Designing a nanobody against a DUF1836 protein

The target, a DUF1836 domain-containing protein from Atopobiaceae (possibly one domain of it): MRHDGGDDMGEKGQRDGGSRPLEAVSAELRARMASLHIMRIAEMPRIELYLDQVLSIVGDELSFMALPGEDLLTGSMVNNYVKQHLVPAPERRRYTRRHVATLIYVCAFKRVFSISEVKSLYDACVSRGVDVAGTYDELARVLERTVAGRFSGDGSLVRPMPLVSLLDASGAEVAPDLAELMSAGVEAVADKVFVEQTLALG

The starting binder, a 118-residue nanobody: EVQLVESGGGLVQPGGSLRLSCTASGMTSDRHNRGWYRQAPGNQRELAATILSSGLPLYADSVKGRFTISRDKNTVYLQMNSLKPEDTAVYYCHLDEPVNETTEVEYWGQGTQVTVSS

Backbone model:
Amino acid sequence: MRHDGGDDMGEKGQRDGGSRPLEAVSAELRARMASLHIMRIAEMPRIELYLDQVLSIVGDELSFMALPGEDLLTGSMVNNYVKQHLVPAPERRRYTRRHVATLIYVCAFKRVFSISEVKSLYDACVSRGVDVAGTYDELARVLERTVAGRFSGDGSLVRPMPLVSLLDASGAEVAPDLAELMSAGVEAVADKVFVEQTLALG
Amino acid sequence: EVQLVESGGGLVQPGGSLRLSCTASGMTSDRHNRGWYRQAPGNQRELAATILSSGLPLYADSVKGRFTISRDKNTVYLQMNSLKPEDTAVYYCHLDEPVNETTEVEYWGQGTQVTVSS
């Protein structure tokens, strides 16, 4: 008879059925999210893009939030966003950095919010003079940090939640009430990503 | 200062293959995009292929499925298969490097001639 004593300290009803707890985020998932980078506008290709290239760029960039086999952005979704005036219409079927940036925002927030909510927040920002390009880079930075912090086992990355600053064309902060909503939206997206990716085998 | 050293051009028959290489040095950021543009006589310079800093490749429709761009450290390769006379052009190695949040600088190689002729 094999004896495995001494190593099982504690050994009161420890393992029920042999399954391990689900609360542990794998070291691999934690490392991947800690190194997360979302391209800034200056890192995007400067050429005009066709739709399939836009889909590839946005899909690759947001792969950290996609479930296995999931397409976060399809051509029909882009066409729908154009029809609803959430994304500018392409000229001669050509897309720009602004399209890519807007689509990254839309796809990330659509994870949690309806298209009408995403559009209302976007439109409110524009009506208050928010500069989309400068604010996009802020949003990307805040989303990176918020996701990395959510997956941290160290509490220090989680506790001070970064806030989105909404910027006008001169780089000055505007619309602090909408900045609060945007920051809350980023937190919701990061929490959704945390749950979904952890359950998909963390 | 960024420097680009390219090689691999030449004369080849239709259906043939060539492999271009471009070694870069002097970059200040790891977030640079690399690639090749080409220019046939009388035409504007056009993208052939680029590889983003993420590793995602992008191709012009005219070369998709025939050209493969890849990166190994500071060297980027363009494998050009099933070459056609329409691929005849000067190929320029390209590097696009962000220098701050709103500004990027492009760098160009000297160009290498690719000629596809029977």

The site combines target loop residues, including His37, Arg40, Pro45, Arg46 and Ile47, with helical ones, including Ala42, Glu43, Gln53, Ile57, Asp60 and Arg97. Residues are numbered sequentially along each chain, without an antibody numbering scheme. All structures and outcomes here are computed, and no affinity has been measured. Each round edits the binder and compares it with the baseline, the best design so far.

Round 1. Is binding after P98K/E101M up, down or flat? Prediction: sharply down. In the baseline's CDR3, Pro98 rests against target Ala42, while Glu101 forms a salt bridge with target Arg141 and lies near the like-charged Asp137. The variant has no reliable modelled pose. Adding a long, positive lysine or removing the acid could each be responsible. The baseline stays.

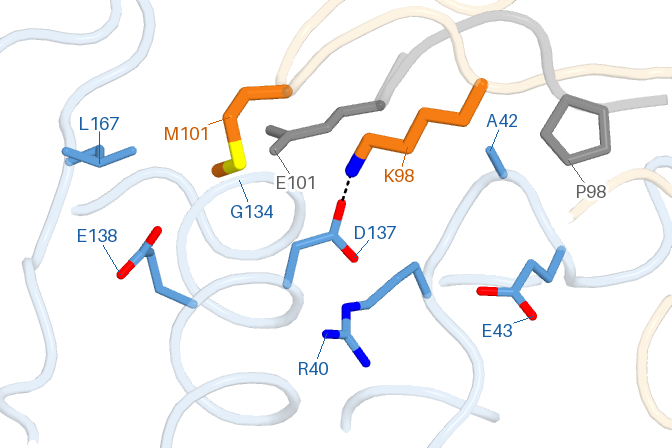
P98K/E101M near target Arg40, Ala42, Glu43 and Asp137, with old side chains gray, new ones orange and target residues blue. Only one of the repeated predictions is pictured each time, with dashes for its possible hydrogen bonds; the text counts only contacts that most of the models share.

Round 2. Does D96G/E104V leave binding intact? Prediction: no, it impairs binding. Both CDR3 acids pair with target Arg46, and Glu104 also reaches target Arg97. Gly96 makes no lasting contact, and Val104 lies against target Ala42 instead. The binder's Arg31 also loses target Glu43, and its Glu101 loses Arg141. Removing two charge partners from Arg46 is a plausible cause, and neither edit is kept.

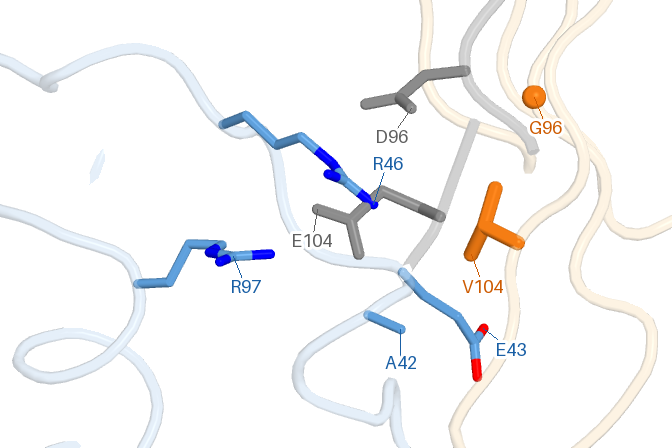
D96G/E104V beside target Ala42, Glu43, Arg46 and Arg97.

Round 3. Claim: the L56I variant binds better than the baseline. Agree or disagree? Prediction: disagree, it binds worse. Leu56 in CDR2 sits against Ser56 and Ile57 of a target helix. Isoleucine keeps Ile57 but trades Ser56 for Asp60, and the binder's Ser54 loses its hydrogen bond to that aspartate. Branching closer to the backbone may disturb the local fit, even at the same size. Leucine stays.

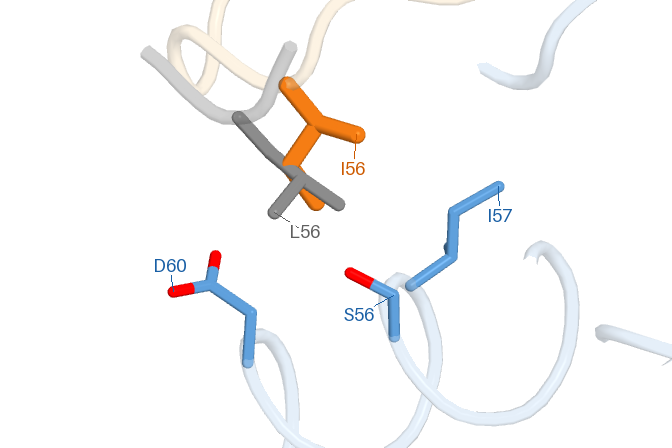
L56I beside target Ser56, Ile57 and Asp60.

Round 4. Would you expect N33E/S53L to help the binder engage the target? Prediction: no, it should greatly hinder engagement. Asn33 in CDR1 hydrogen-bonds to the backbone of target Glu43, a residue that Ser53 in CDR2 only grazes. No dependable pose emerges for the variant. Glutamate cannot donate a hydrogen bond as asparagine does and may repel Glu43, while leucine could crowd the spot. Both edits are dropped.

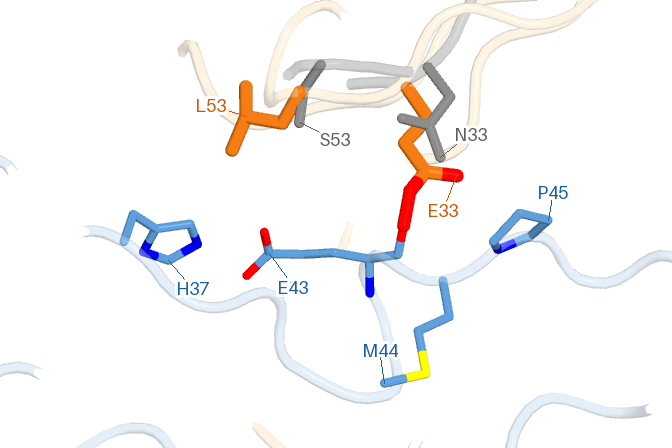
N33E/S53L near target His37, Glu43, Met44 and Pro45.

Round 5. Might the N100T variant bind more poorly? Prediction: no, binding should be similar. Asparagine and threonine at this CDR3 position both just brush target Ala42, so exchanging these small polar residues probably changes little at the interface. The baseline keeps Asn100.

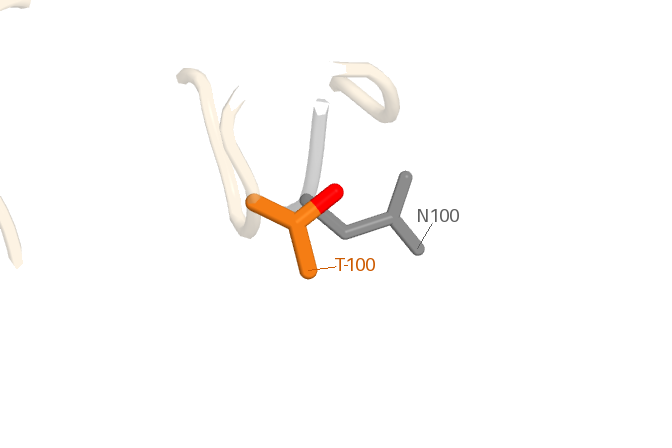
N100T, with no target residue close enough to be drawn.

Round 6. Which binds more tightly, the N33W/Y59D variant or the baseline? Prediction: the baseline, by a wide margin, and it stays. Asn33 bonds to the target's Glu43 backbone, and the backbone of Tyr59 in CDR2 bonds to target Gln53. The variant cannot be placed with confidence. Tryptophan may be too large for position 33, and aspartate replaces an aromatic ring with a charge. As in round 4, the partner edit prevents blaming the loss of Asn33 alone.

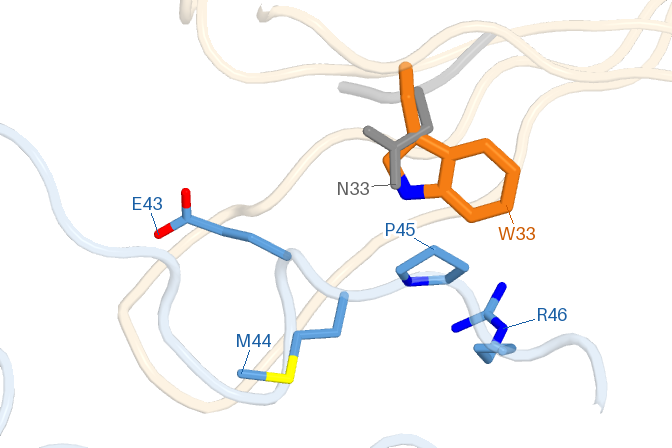
N33W near target Glu43, Met44, Pro45 and Arg46.

Round 7. Is binding after L56F/L58Q up, down or flat? Prediction: far down. These CDR2 leucines share target Ile57, with Leu56 also touching target Ser56 and Leu58 touching Pro45 and Gln53. The variant yields no trustworthy pose. A rigid ring at 56 or a polar amide at 58 could spoil this largely hydrophobic packing, and neither is kept.

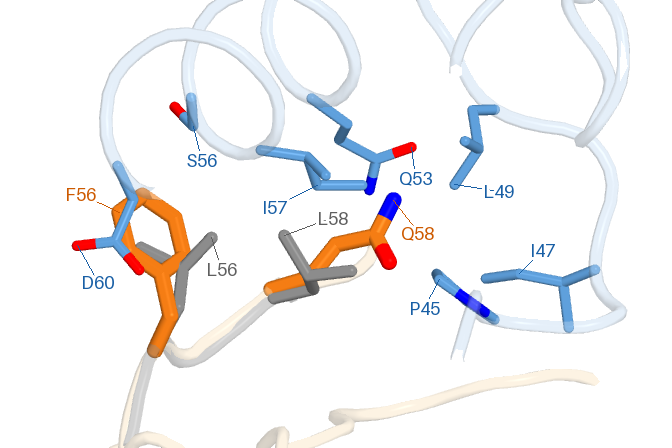
L56F/L58Q laid onto the earlier design's pose, near target Pro45, Gln53, Ser56 and Ile57.

Round 8. Does L56F/L58F leave binding intact? Prediction: no, it severely impairs binding. The leucine packing around target Ile57 again gives way to an uncertain pose, although both replacements are hydrophobic. Shape therefore seems to matter as well as greasiness. Phe56 is common to this round and the previous one, but is never tried alone. Both leucines stay.

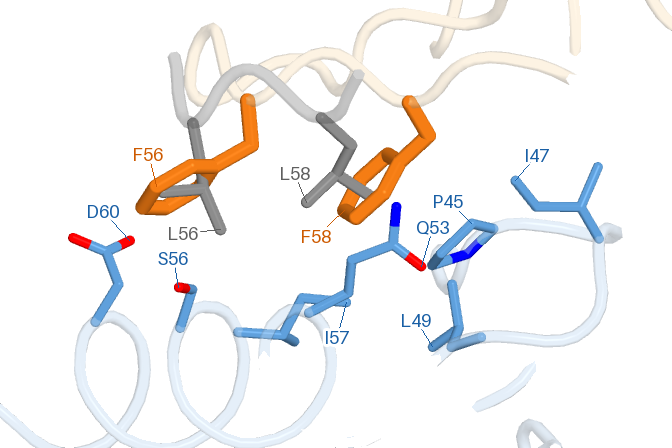
L56F/L58F near target Pro45, Gln53, Ser56 and Ile57.

Round 9. Claim: the R31M/E104S variant binds better than the baseline. Agree or disagree? Prediction: disagree, it is about equal. Met31 in CDR1 lies against target His37 and Glu43, as arginine does. Ser104 replaces the salt bridges to target Arg46 and Arg97 with hydrogen bonds, and its backbone also bonds to Arg46. These may compensate for the missing charge, though binder Leu47 loses target Ile47 and binder Glu101 loses Arg141. The baseline is unchanged.

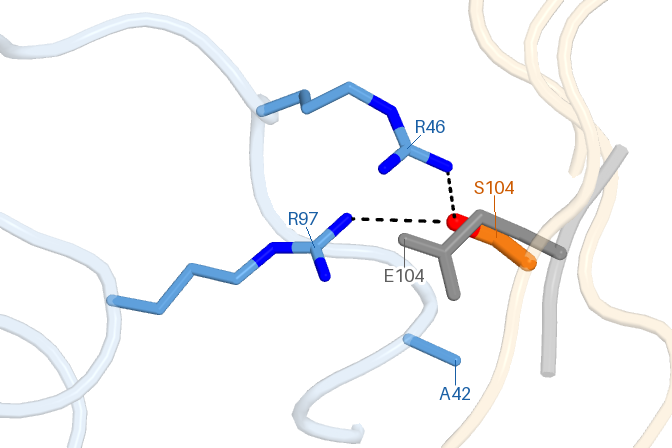
E104S beside target Ala42, Arg46 and Arg97.

Round 10. Would you expect P98A to help the binder engage the target? Prediction: yes, it should help. Proline touches target Ala42, whereas alanine touches both Ala42 and Glu43. Removing the ring may let CDR3 settle more comfortably, even though binder Leu58 loses contact with target Pro45. This variant becomes the baseline, and in it binder Glu101 pairs with target Arg40.

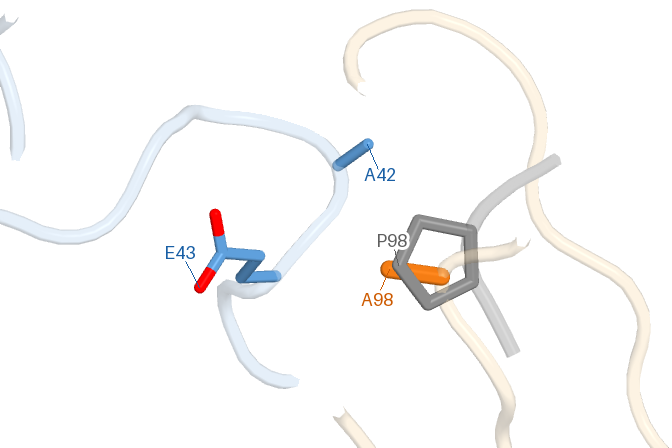
P98A beside target Ala42 and Glu43.

Round 11. Might the T103V variant bind more poorly? Prediction: no, binding should be much the same. Neither residue at this CDR3 position holds a lasting target contact, and swapping a hydroxyl for a methyl preserves the shape. The baseline is retained.

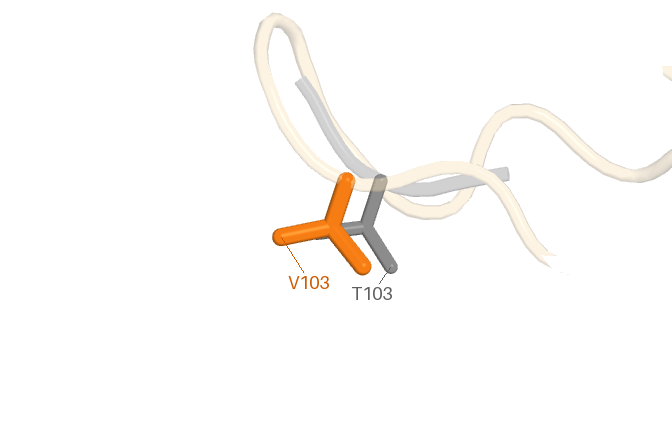
T103V, with no target residue near enough to be shown.

Round 12. Which binds more tightly, the E101I variant or the baseline? Prediction: the baseline, by far. Glu101 lies along target Arg40 and forms a salt bridge with it. Isoleucine instead meets target Asp137, and binder Ala98 loses Glu43. Trading a charge pair for a hydrophobic group beside an acid probably explains the drop. Glu101 stays.

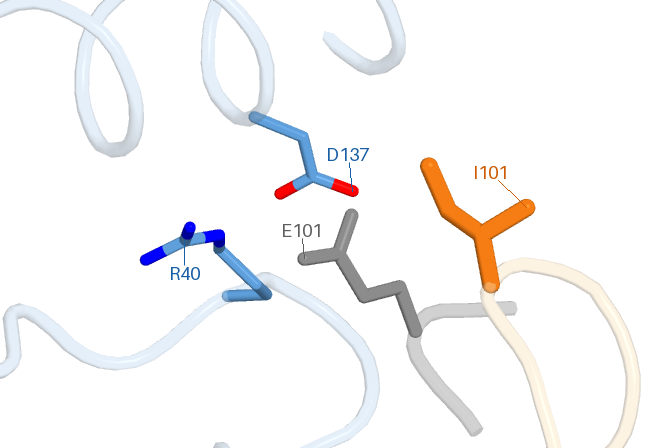
E101I with target Arg40 and Asp137.

Round 13. Is binding after E104G up, down or flat? Prediction: flat, so the baseline holds. Glycine gives up the packing against target Ala42 and Arg46 and the salt bridges to Arg46 and Arg97, but makes a backbone hydrogen bond to Arg46. The charge at 104 thus looks dispensable, perhaps because binder Asp96 and Glu106 remain available to Arg46.

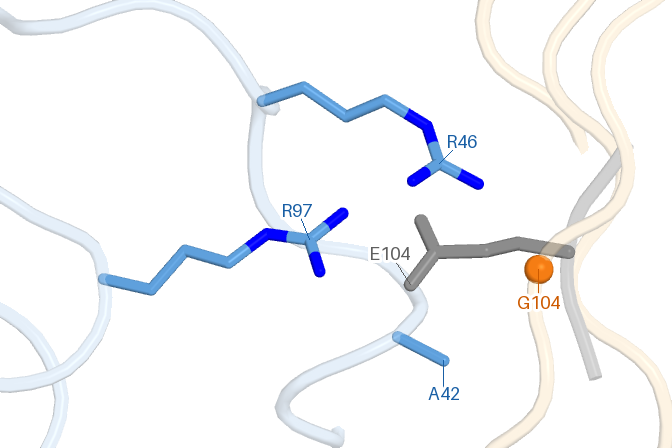
E104G beside target Ala42, Arg46 and Arg97.

Round 14. Does D96S/T102D leave binding intact? Prediction: no, it greatly weakens binding. Ser96 loses the packing and salt bridge that aspartate makes with target Arg46, while position 102 in CDR3 only skims target Ala42 before and after. Binder Leu58 regains Pro45, and Ala98 loses Glu43. Together with round 2, this suggests that Asp96 matters, although the new acid at 102 may share the blame. Neither edit is kept.

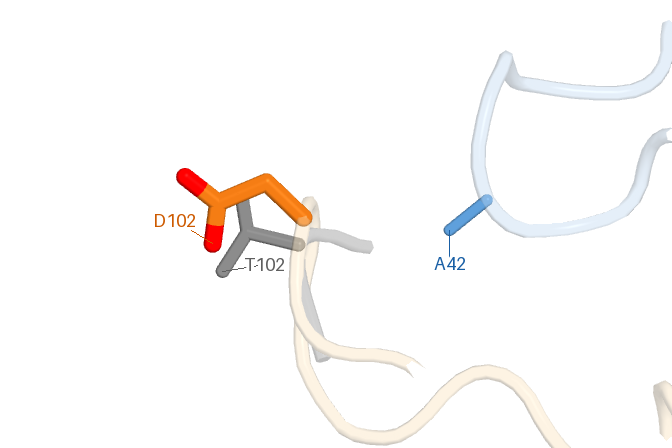
T102D near target Ala42.

Round 15. Claim: the A98D variant binds better than the baseline. Agree or disagree? Prediction: disagree, it binds much worse. Ala98 fits against target Ala42 and Glu43, and with aspartate no convincing pose is found. A larger, negative side chain probably suits neither the small hydrophobic neighbour nor the acidic one. Alanine stays.

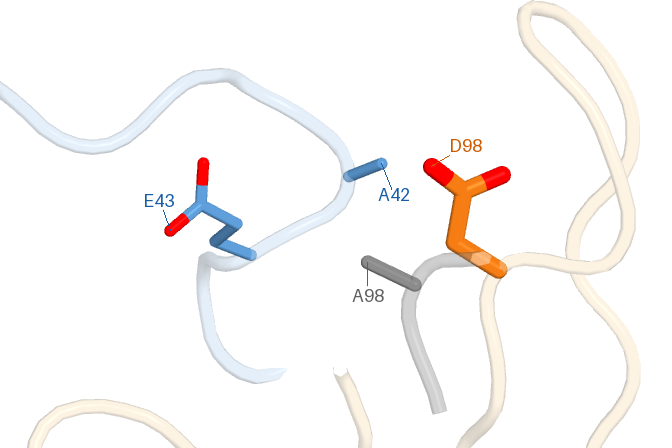
A98D beside target Ala42 and Glu43.

Round 16. Would you expect T103V/E104S to help the binder engage the target? Prediction: yes, it should help. Val103 now lightly touches target Ala42, where threonine has no steady contact. Ser104 gives up glutamate's salt bridges but stays against Ala42, hydrogen-bonds to its backbone, and bonds to target Arg46 through both side chain and backbone. Binder Ala98 loses Glu43. The serine's bonds are a plausible source of the gain, as T103V alone changes little, but the two edits may depend on each other. Both are carried forward.

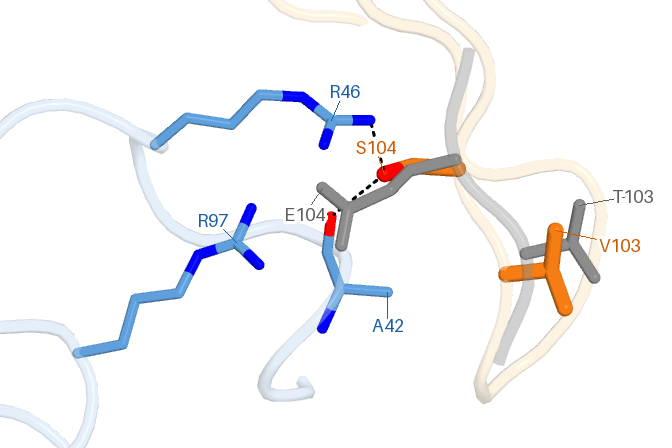
T103V/E104S beside target Ala42, Arg46 and Arg97.

The best design overall carries P98A/T103V/E104S. It has a confidently modelled interface and is predicted to bind far better than the start.

Its sequence: EVQLVESGGGLVQPGGSLRLSCTASGMTSDRHNRGWYRQAPGNQRELAATILSSGLPLYADSVKGRFTISRDKNTVYLQMNSLKPEDTAVYYCHLDEAVNETVSVEYWGQGTQVTVSS

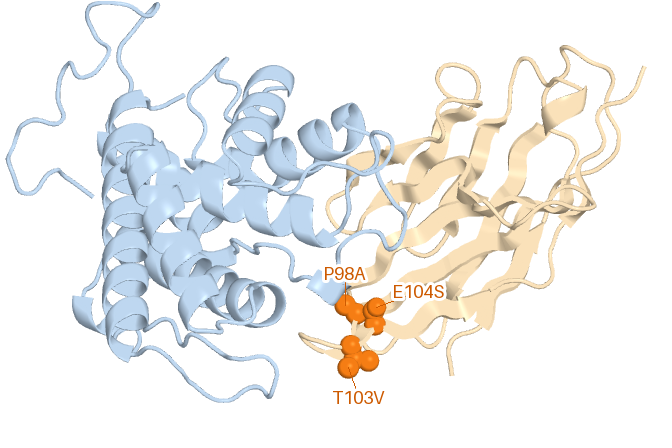
The whole final complex, with the target pale blue, the binder pale orange and the side chains that differ from the start as orange spheres.

What does this target want from a binder? In CDR3, the predictions favor an acid at 101 for target Arg40 and a small, uncharged alanine at 98 beside target Ala42. They also favor keeping Asp96 at target Arg46, though that evidence comes from paired edits; Glu106, the other acid there, is untested. Position 104 needs no charge and does best as a hydrogen-bonding serine alongside Val103, while position 100 tolerates threonine.

Elsewhere, the predictions favor leucines at binder positions 56 and 58 against the helix bearing target Ile57, with Ser54 bonding to target Asp60 and Asn33 to the target's Glu43 backbone. Of these, only position 56 is tested alone. They argue against isoleucine at 56 or 101, aspartate at 98, and, less specifically, the combinations that put bulky or polar residues into the leucine pair or replace Asn33.